Scientist: The target is glia maturation factor beta: MSESLVVCDVAEDLVEKLRKFRFRKETHNAAIIMKIDKDKRLVVLDEELEGVSPDELKDELPERQPRFIVYSYKYQHDDGRVSYPLCFIFSSPLGCKPEQQMMYAGSKNKLVQTAELTKVFEIRNTEDLTEEWLREKLGFFH

The starting design is a 74-residue minibinder: NPNLTPAERLAALQIISQARTLIQLLNEALESGEETPEEDRRSFAFYFRRVSRGLFRFGEYELLRELIDVYARQ

Predicted starting complex, target first:
């Protein structure tokens, strides 16, 4: 029975990049931005960023196209300890075509599984991606 | 459902994710107050049929009820 919606696989070179990113030892912010190649029906690399704050990351996102992001954020705890939590962020801005949003929504879980991440967040406006928002989501403001 | 294979569990999660997105899109269309473009209405109908079938298949009846309710308000 052909009841499945269009769901994209993860490009093999992107799988390898996600694996290497998970095991990175660098001590600064870093991001992988990913997009769907509609013609190939694959999640593919869009951009790699080093040393970007949440506000700078926000500026790299298109305002009217969805994106997936894996972000290593340098988090300074209240006790002075530093950690590098990995976050998956689904940016699905208002005004995107329904087809795009449904294709990304259907492809998200396989990508999250491939990236082996558990901290998964969504934003409906690129302006929502702020350091304050991210720290609240990571639960370290209290 | 404990009897689902890993592939079936992933498929169920994909349908749930799409259902939540579709509900959000439908609510946003209602809240806009503007007439929904014909292309978008056709997309909503296409996804409604497929997502609701998937939700039913995987026993997601509460989410299915929510989707039906919001779609009926279009």
């Amino acid at each position: 029975m052909s009841e499945s919606l269009v769901v994209c696989d993860v490009a093999e070179d992107l799988v390898e990049k996600l694996r290497k990113f998970r095991f990175r030892k660098e001590t600064h912010n870093a991001a992988i931005i990913m997009k769907i190649d509609k013609d190939k029906r694959l999640v593919v690399l869009d951009e790699e960023l080093e040393g970007v704050s949440p506000d700078e990351l926000k500026d790299e996102l298109p305002e009217r196209q969805p994106r997936f992001i894996v972000y290593s954020y340098k988090y300074q705890h209240d006790d002075g300890r530093v950690s590098y939590p990995l976050c998956f962020i689904f940016s699905s801005p208002l005004g995107c075509k329904p087809e795009q949003q449904m294709m990304y929504a259907g492809s998200k879980n396989k990508l999250v599984q491939t990236a082996e991440l558990t901290k998964v967040f969504e934003i409906r406006n690129t302006e929502d991606l702020t350091e304050e928002w991210l720290r609240e989501k990571l639960g370290f403001f209290h | 459902n404990p009897n689902l294979t890993p592939a079936e569990r992933l498929a169920a999660l994909q349908i749930i994710s799409q259902a939540r997105t579709l509900i959000q899109l439908l609510n946003e269309a209602l809240e806009s107050g503007e007439e929904t473009p014909e292309e978008d209405r056709r997309s909503f109908a296409f996804y409604f049929r497929r997502v609701s079938r998937g939700l039913f298949r995987f026993g997601e009846y509460e989410l299915l009820r929510e989707l039906i309710d919001v779609y009926a308000r279009q």

Where do they meet?

Colleague: Binder helix 1 lies along a helical stretch of the target, from Pro98 through Met102 to Lys110. Helix 2 covers target Lys97 and Pro98 and reaches Leu5 in the N-terminal loop. These structures and binding effects are all model predictions, so experiments might show something different.

Scientist: What does the binder swap Glu28→Gln do?

Colleague: The modelled interface deteriorates. Glu28, on helix 1, rests against target Leu94 and forms a salt bridge with Arg124, while neutral glutamine only grazes them. Binder Glu39 also loses its salt bridge to target Lys97. The likely cost is giving up contact here with nothing in exchange.

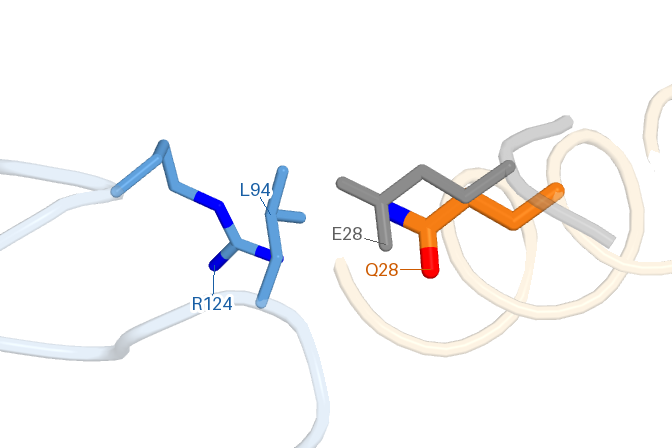
Glu28→Gln, with the old side chain gray, the new one orange, and target Leu94 and Arg124 blue. Each close-up shows one of several predicted models, with close polar atoms joined by dashes; some don't hold up in repeat predictions, and the text doesn't count them.

Scientist: And Leu13→Tyr, on the same helix?

Colleague: That variant is expected to be a weaker binder than the parent, the best design so far. Both side chains lie against target Asn109, so the contacts don't explain the difference.

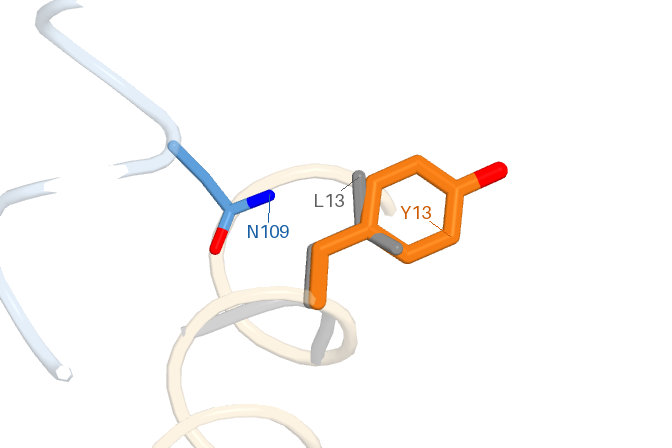
Leu13→Tyr beside target Asn109.

Scientist: How does Leu25→Phe fare?

Colleague: The modelled interface deteriorates. The ring meets target Pro98 and Gln101 just as leucine does, and binder Gln14 and Tyr47 even gain contacts. Leucine's shape may fit better, but the contacts offer no clear cause.

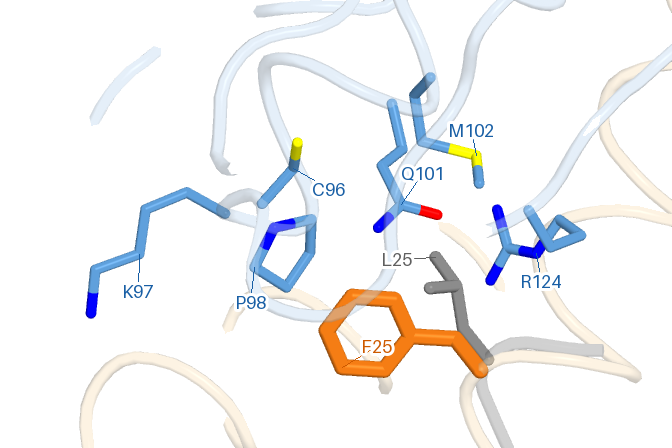
Leu25→Phe among target residues including Pro98, Gln101 and Met102.

Scientist: What about Leu10→Tyr?

Colleague: A weaker binder is expected. Leu10, early in helix 1, nestles against target Asn109 and Lys110. Tyrosine keeps only Lys110, although binder Leu13 gains a backbone hydrogen bond to target Asn109. The flat ring probably fits this spot less closely.

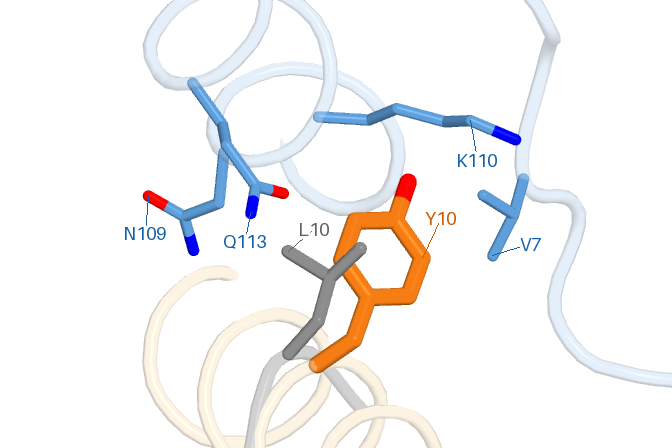
Leu10→Tyr with target Val7, Asn109, Lys110 and Gln113.

Scientist: On helix 2, what happens with Tyr47→Arg?

Colleague: The modelled interface deteriorates sharply. Tyr47 sits against target Leu5 and Met102, nonpolar side chains that suit an aromatic ring. The arginine variant can't be placed reliably, so its contacts are unknown, but a charge would plausibly be unwelcome on that greasy patch.

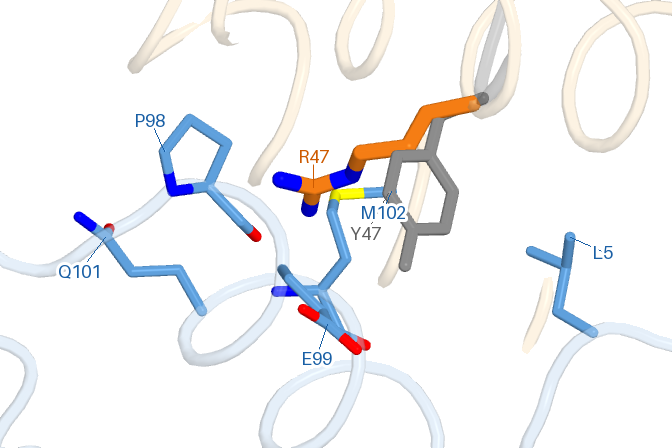
Tyr47→Arg, laid onto the parent's pose, with target residues including Leu5 and Met102.

Scientist: And the round with Ser17→Arg?

Colleague: It is expected to give a much weaker binder. Ser17, on helix 1, hydrogen-bonds to the backbone of target Ala105. Arginine instead presses against Ala105 and Lys108 and forms a salt bridge with target Glu122, but this puts its positive charge near that of Lys108. Binder Leu10 and Leu13 also lose their packing against target Lys110 and Asn109, respectively. Bulk and repulsion seem to outweigh the new bridge.

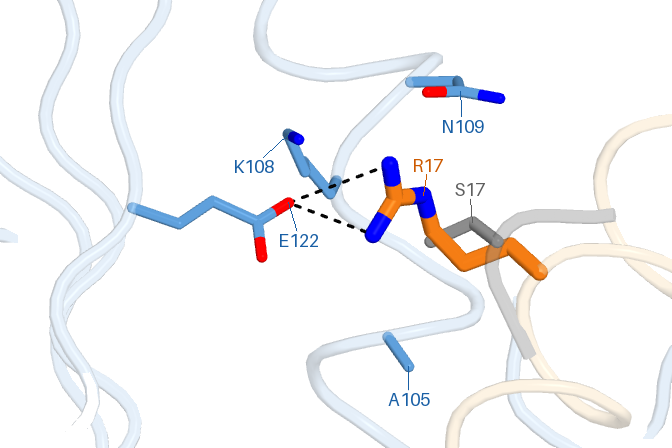
Ser17→Arg with target Ala105, Lys108, Asn109 and Glu122.

Scientist: What does Phe44→Arg do?

Colleague: Here the modelled interface deteriorates. Phe44, on helix 2, covers target Pro98, a natural partner for an aromatic face, whereas arginine finds no lasting contact. Binder Gln14 and Tyr47 pick up contacts, but the Glu39 salt bridge goes. Uncovering the proline is a likely cause.

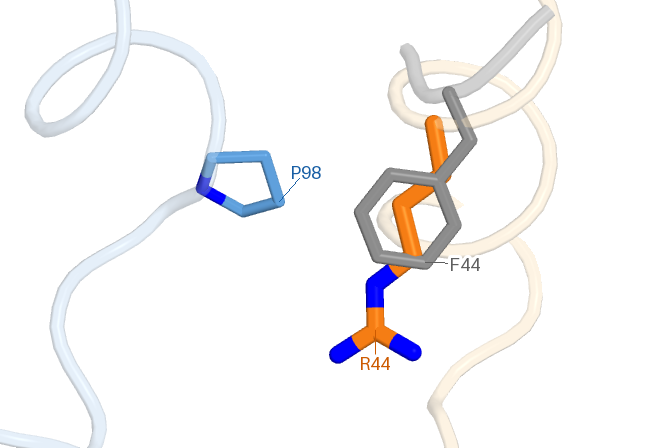
Phe44→Arg beside target Pro98.

Scientist: How about Leu10→Ile?

Colleague: That is expected to be a weaker binder. Isoleucine keeps no steady hold on target Asn109 or Lys110, and binder Leu13 trades its packing on Asn109 for a backbone hydrogen bond. Taken with tyrosine, this suggests that leucine's shape matters, since isoleucine is just as greasy but branches nearer the backbone.

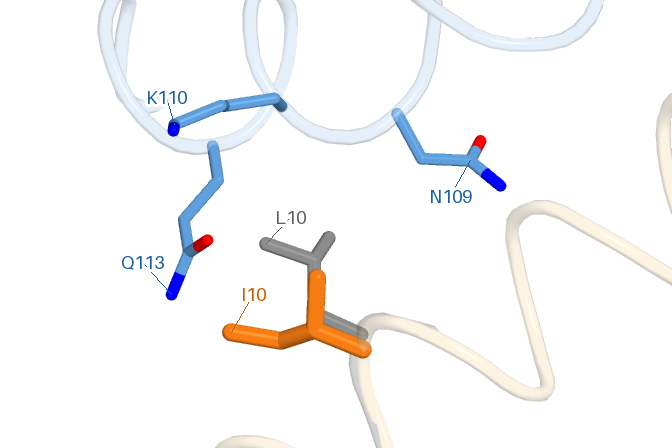
Leu10→Ile with target Asn109, Lys110 and Gln113.

Scientist: And Gln14→Asn?

Colleague: The modelled interface improves, and this variant becomes the parent. Gln14, on helix 1, leans on target Val7. The shorter asparagine settles against target Gly106, hydrogen-bonding to its backbone and to Asn109. Binder Ser17 switches its hydrogen bond from target Ala105 to Asn109, and binder Leu13 adds a backbone bond there. Farther off, binder Tyr47 gains contact with target Glu99, while the Glu39 salt bridge is lost. The shorter amide appears well placed to complete a polar network.

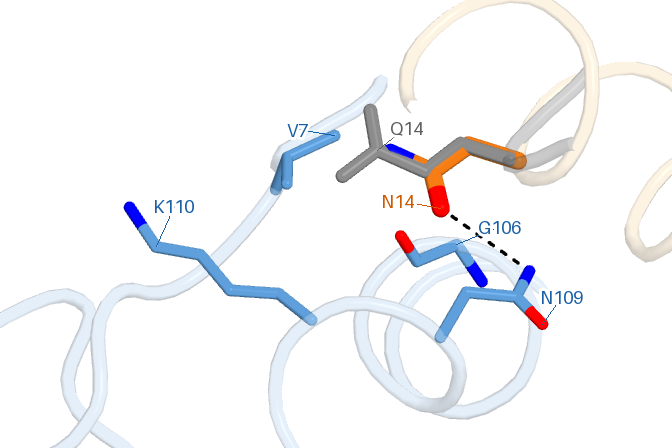
Gln14→Asn with target Val7, Gly106, Asn109 and Lys110.

Scientist: With Asn14 in place, what does Leu25→Gly do?

Colleague: It is expected to make a weaker binder. Leucine fills the space against target Pro98 and Gln101, while glycine scarcely reaches Gln101. New contacts elsewhere, including a salt bridge from binder Asp40 to target Lys97, apparently don't compensate. Glycine may also loosen the helix.

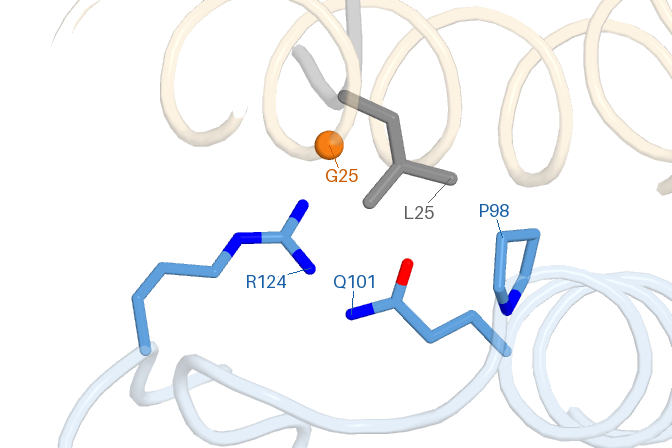
Leu25→Gly with target Pro98, Gln101 and Arg124.

Scientist: What about Ser17→Met?

Colleague: The modelled interface deteriorates. Methionine reaches target Phe90, Ala105 and Lys108 but gives up serine's hydrogen bond to Asn109. The Glu39 salt bridge returns, yet binder Leu13 loses its packing on target Asn109, as it does with arginine. Both results suggest that position 17 suits a small polar residue.

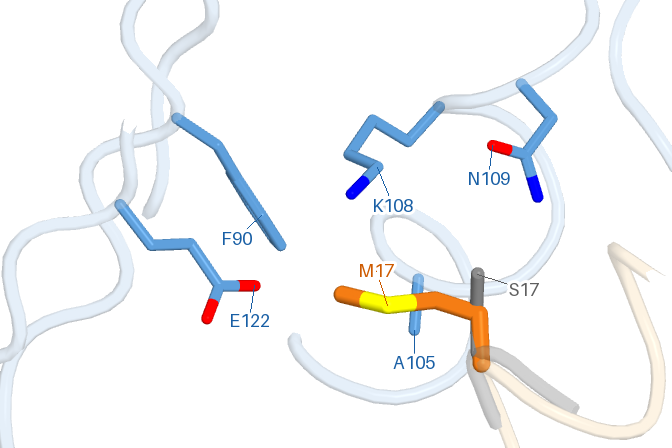
Ser17→Met with target residues including Phe90, Ala105, Lys108 and Asn109.

Scientist: How does Ser43→Asp turn out?

Colleague: A far weaker binder is expected. Ser43, on helix 2, only brushes target Pro98, and aspartate only brushes Pro98 and Glu99. Such faint contacts explain little, though a negative charge near Glu99 could be repelled.

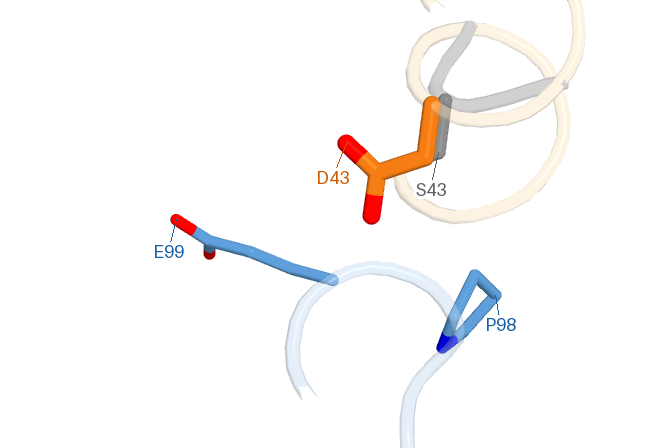
Ser43→Asp near target Pro98 and Glu99.

Scientist: And Arg50→Glu?

Colleague: The modelled interface improves greatly, making this the new parent. Either side chain rests on target Leu5, but binder Phe46 now meets target Glu3, and binder Glu39 regains its bridge to target Lys97. Glu50 forms no salt bridge itself, so the benefit may be indirect, perhaps through better seating of helix 2. The contacts don't fully explain its size.

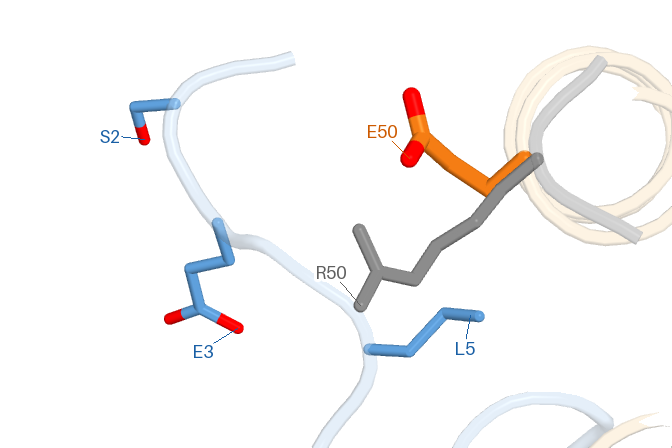
Arg50→Glu with target Ser2, Glu3 and Leu5.

Scientist: On the parent carrying Asn14 and Glu50, what does Phe46→Tyr do?

Colleague: Predicted binding is about the same. Phe46, on helix 2, lies against target Glu3 and Ser4, while tyrosine just skims those and Leu5. Close packing from this position seems to matter little.

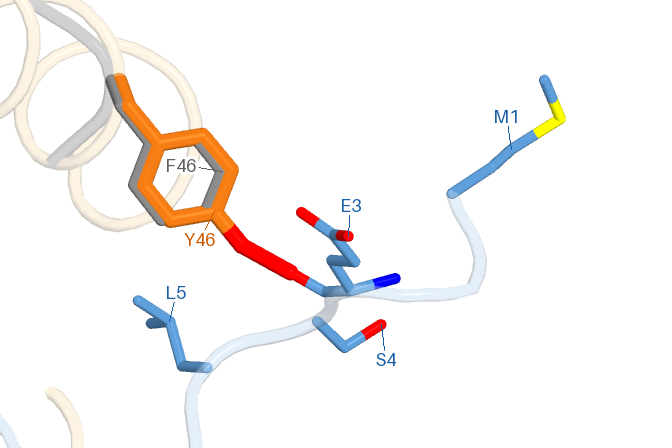
Phe46→Tyr with target Met1, Glu3, Ser4 and Leu5.

Scientist: And Glu28→Tyr?

Colleague: The modelled interface holds roughly level, so Glu28 stays. Tyrosine loses the salt bridge to target Arg124 but lies against Leu94 and Gly95, and binder Gln24 now hydrogen-bonds to that arginine. Binder Gln18 gains contact with target Leu5 while losing its bond to the Met102 backbone, and the Glu39 bridge goes. Unlike glutamine, tyrosine seems to repay what it removes.

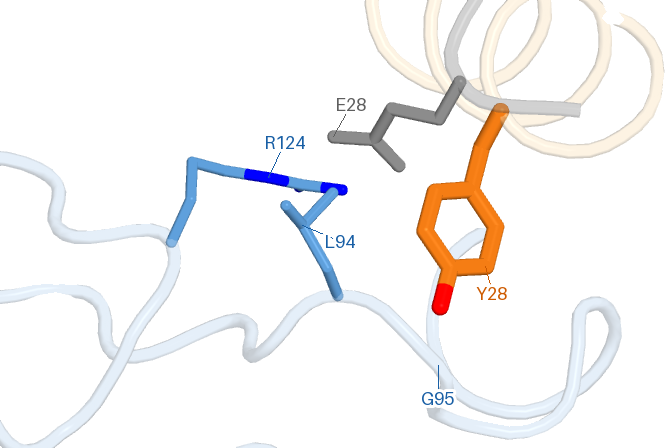
Glu28→Tyr with target Leu94, Gly95 and Arg124.

Scientist: What about Phe46→Trp?

Colleague: It is expected to bind about as well as the parent, which keeps Phe46. Tryptophan retains target Glu3 and Ser4 and adds Leu5, which binder Gln18 also reaches. Covering more of this loop brings no evident benefit.

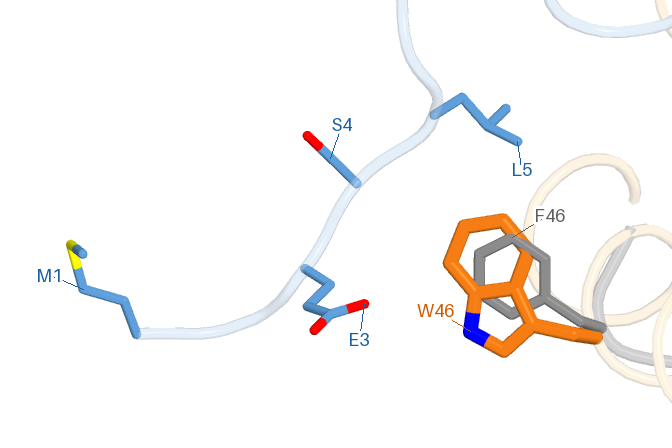
Phe46→Trp with target Met1, Glu3, Ser4 and Leu5.

Scientist: Which design comes out best overall?

Colleague: The one with Gln14→Asn and Arg50→Glu. Its interface is confidently predicted, and it is expected to be a much stronger binder than the start: NPNLTPAERLAALNIISQARTLIQLLNEALESGEETPEEDRRSFAFYFREVSRGLFRFGEYELLRELIDVYARQ

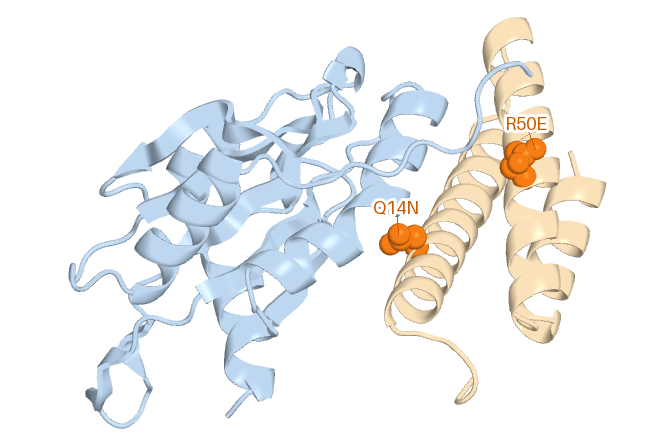
The final complex, with the target pale blue, the binder pale orange, and binder Asn14 and Glu50 as orange spheres.

Scientist: So what does this target want from a binder?

Colleague: The predictions favor compact polar side chains at binder positions 14 and 17, with asparagine and serine bonding around target Gly106 and Asn109. They favor leucine at 10, 13 and 25, and aromatic rings at 44 and 47 over target Pro98, Leu5 and Met102. Binder Gln18, Thr21 and Leu22 also surround Met102, though no swap tests them. Glutamate is strongly preferred to arginine at 50. Position 46 accepts different aromatics, and 28 takes glutamate or tyrosine better than glutamine.

They disfavor long side chains at 17, aspartate at 43, arginine at 44 or 47, and trading those leucines for rings or for residues that lose their packing.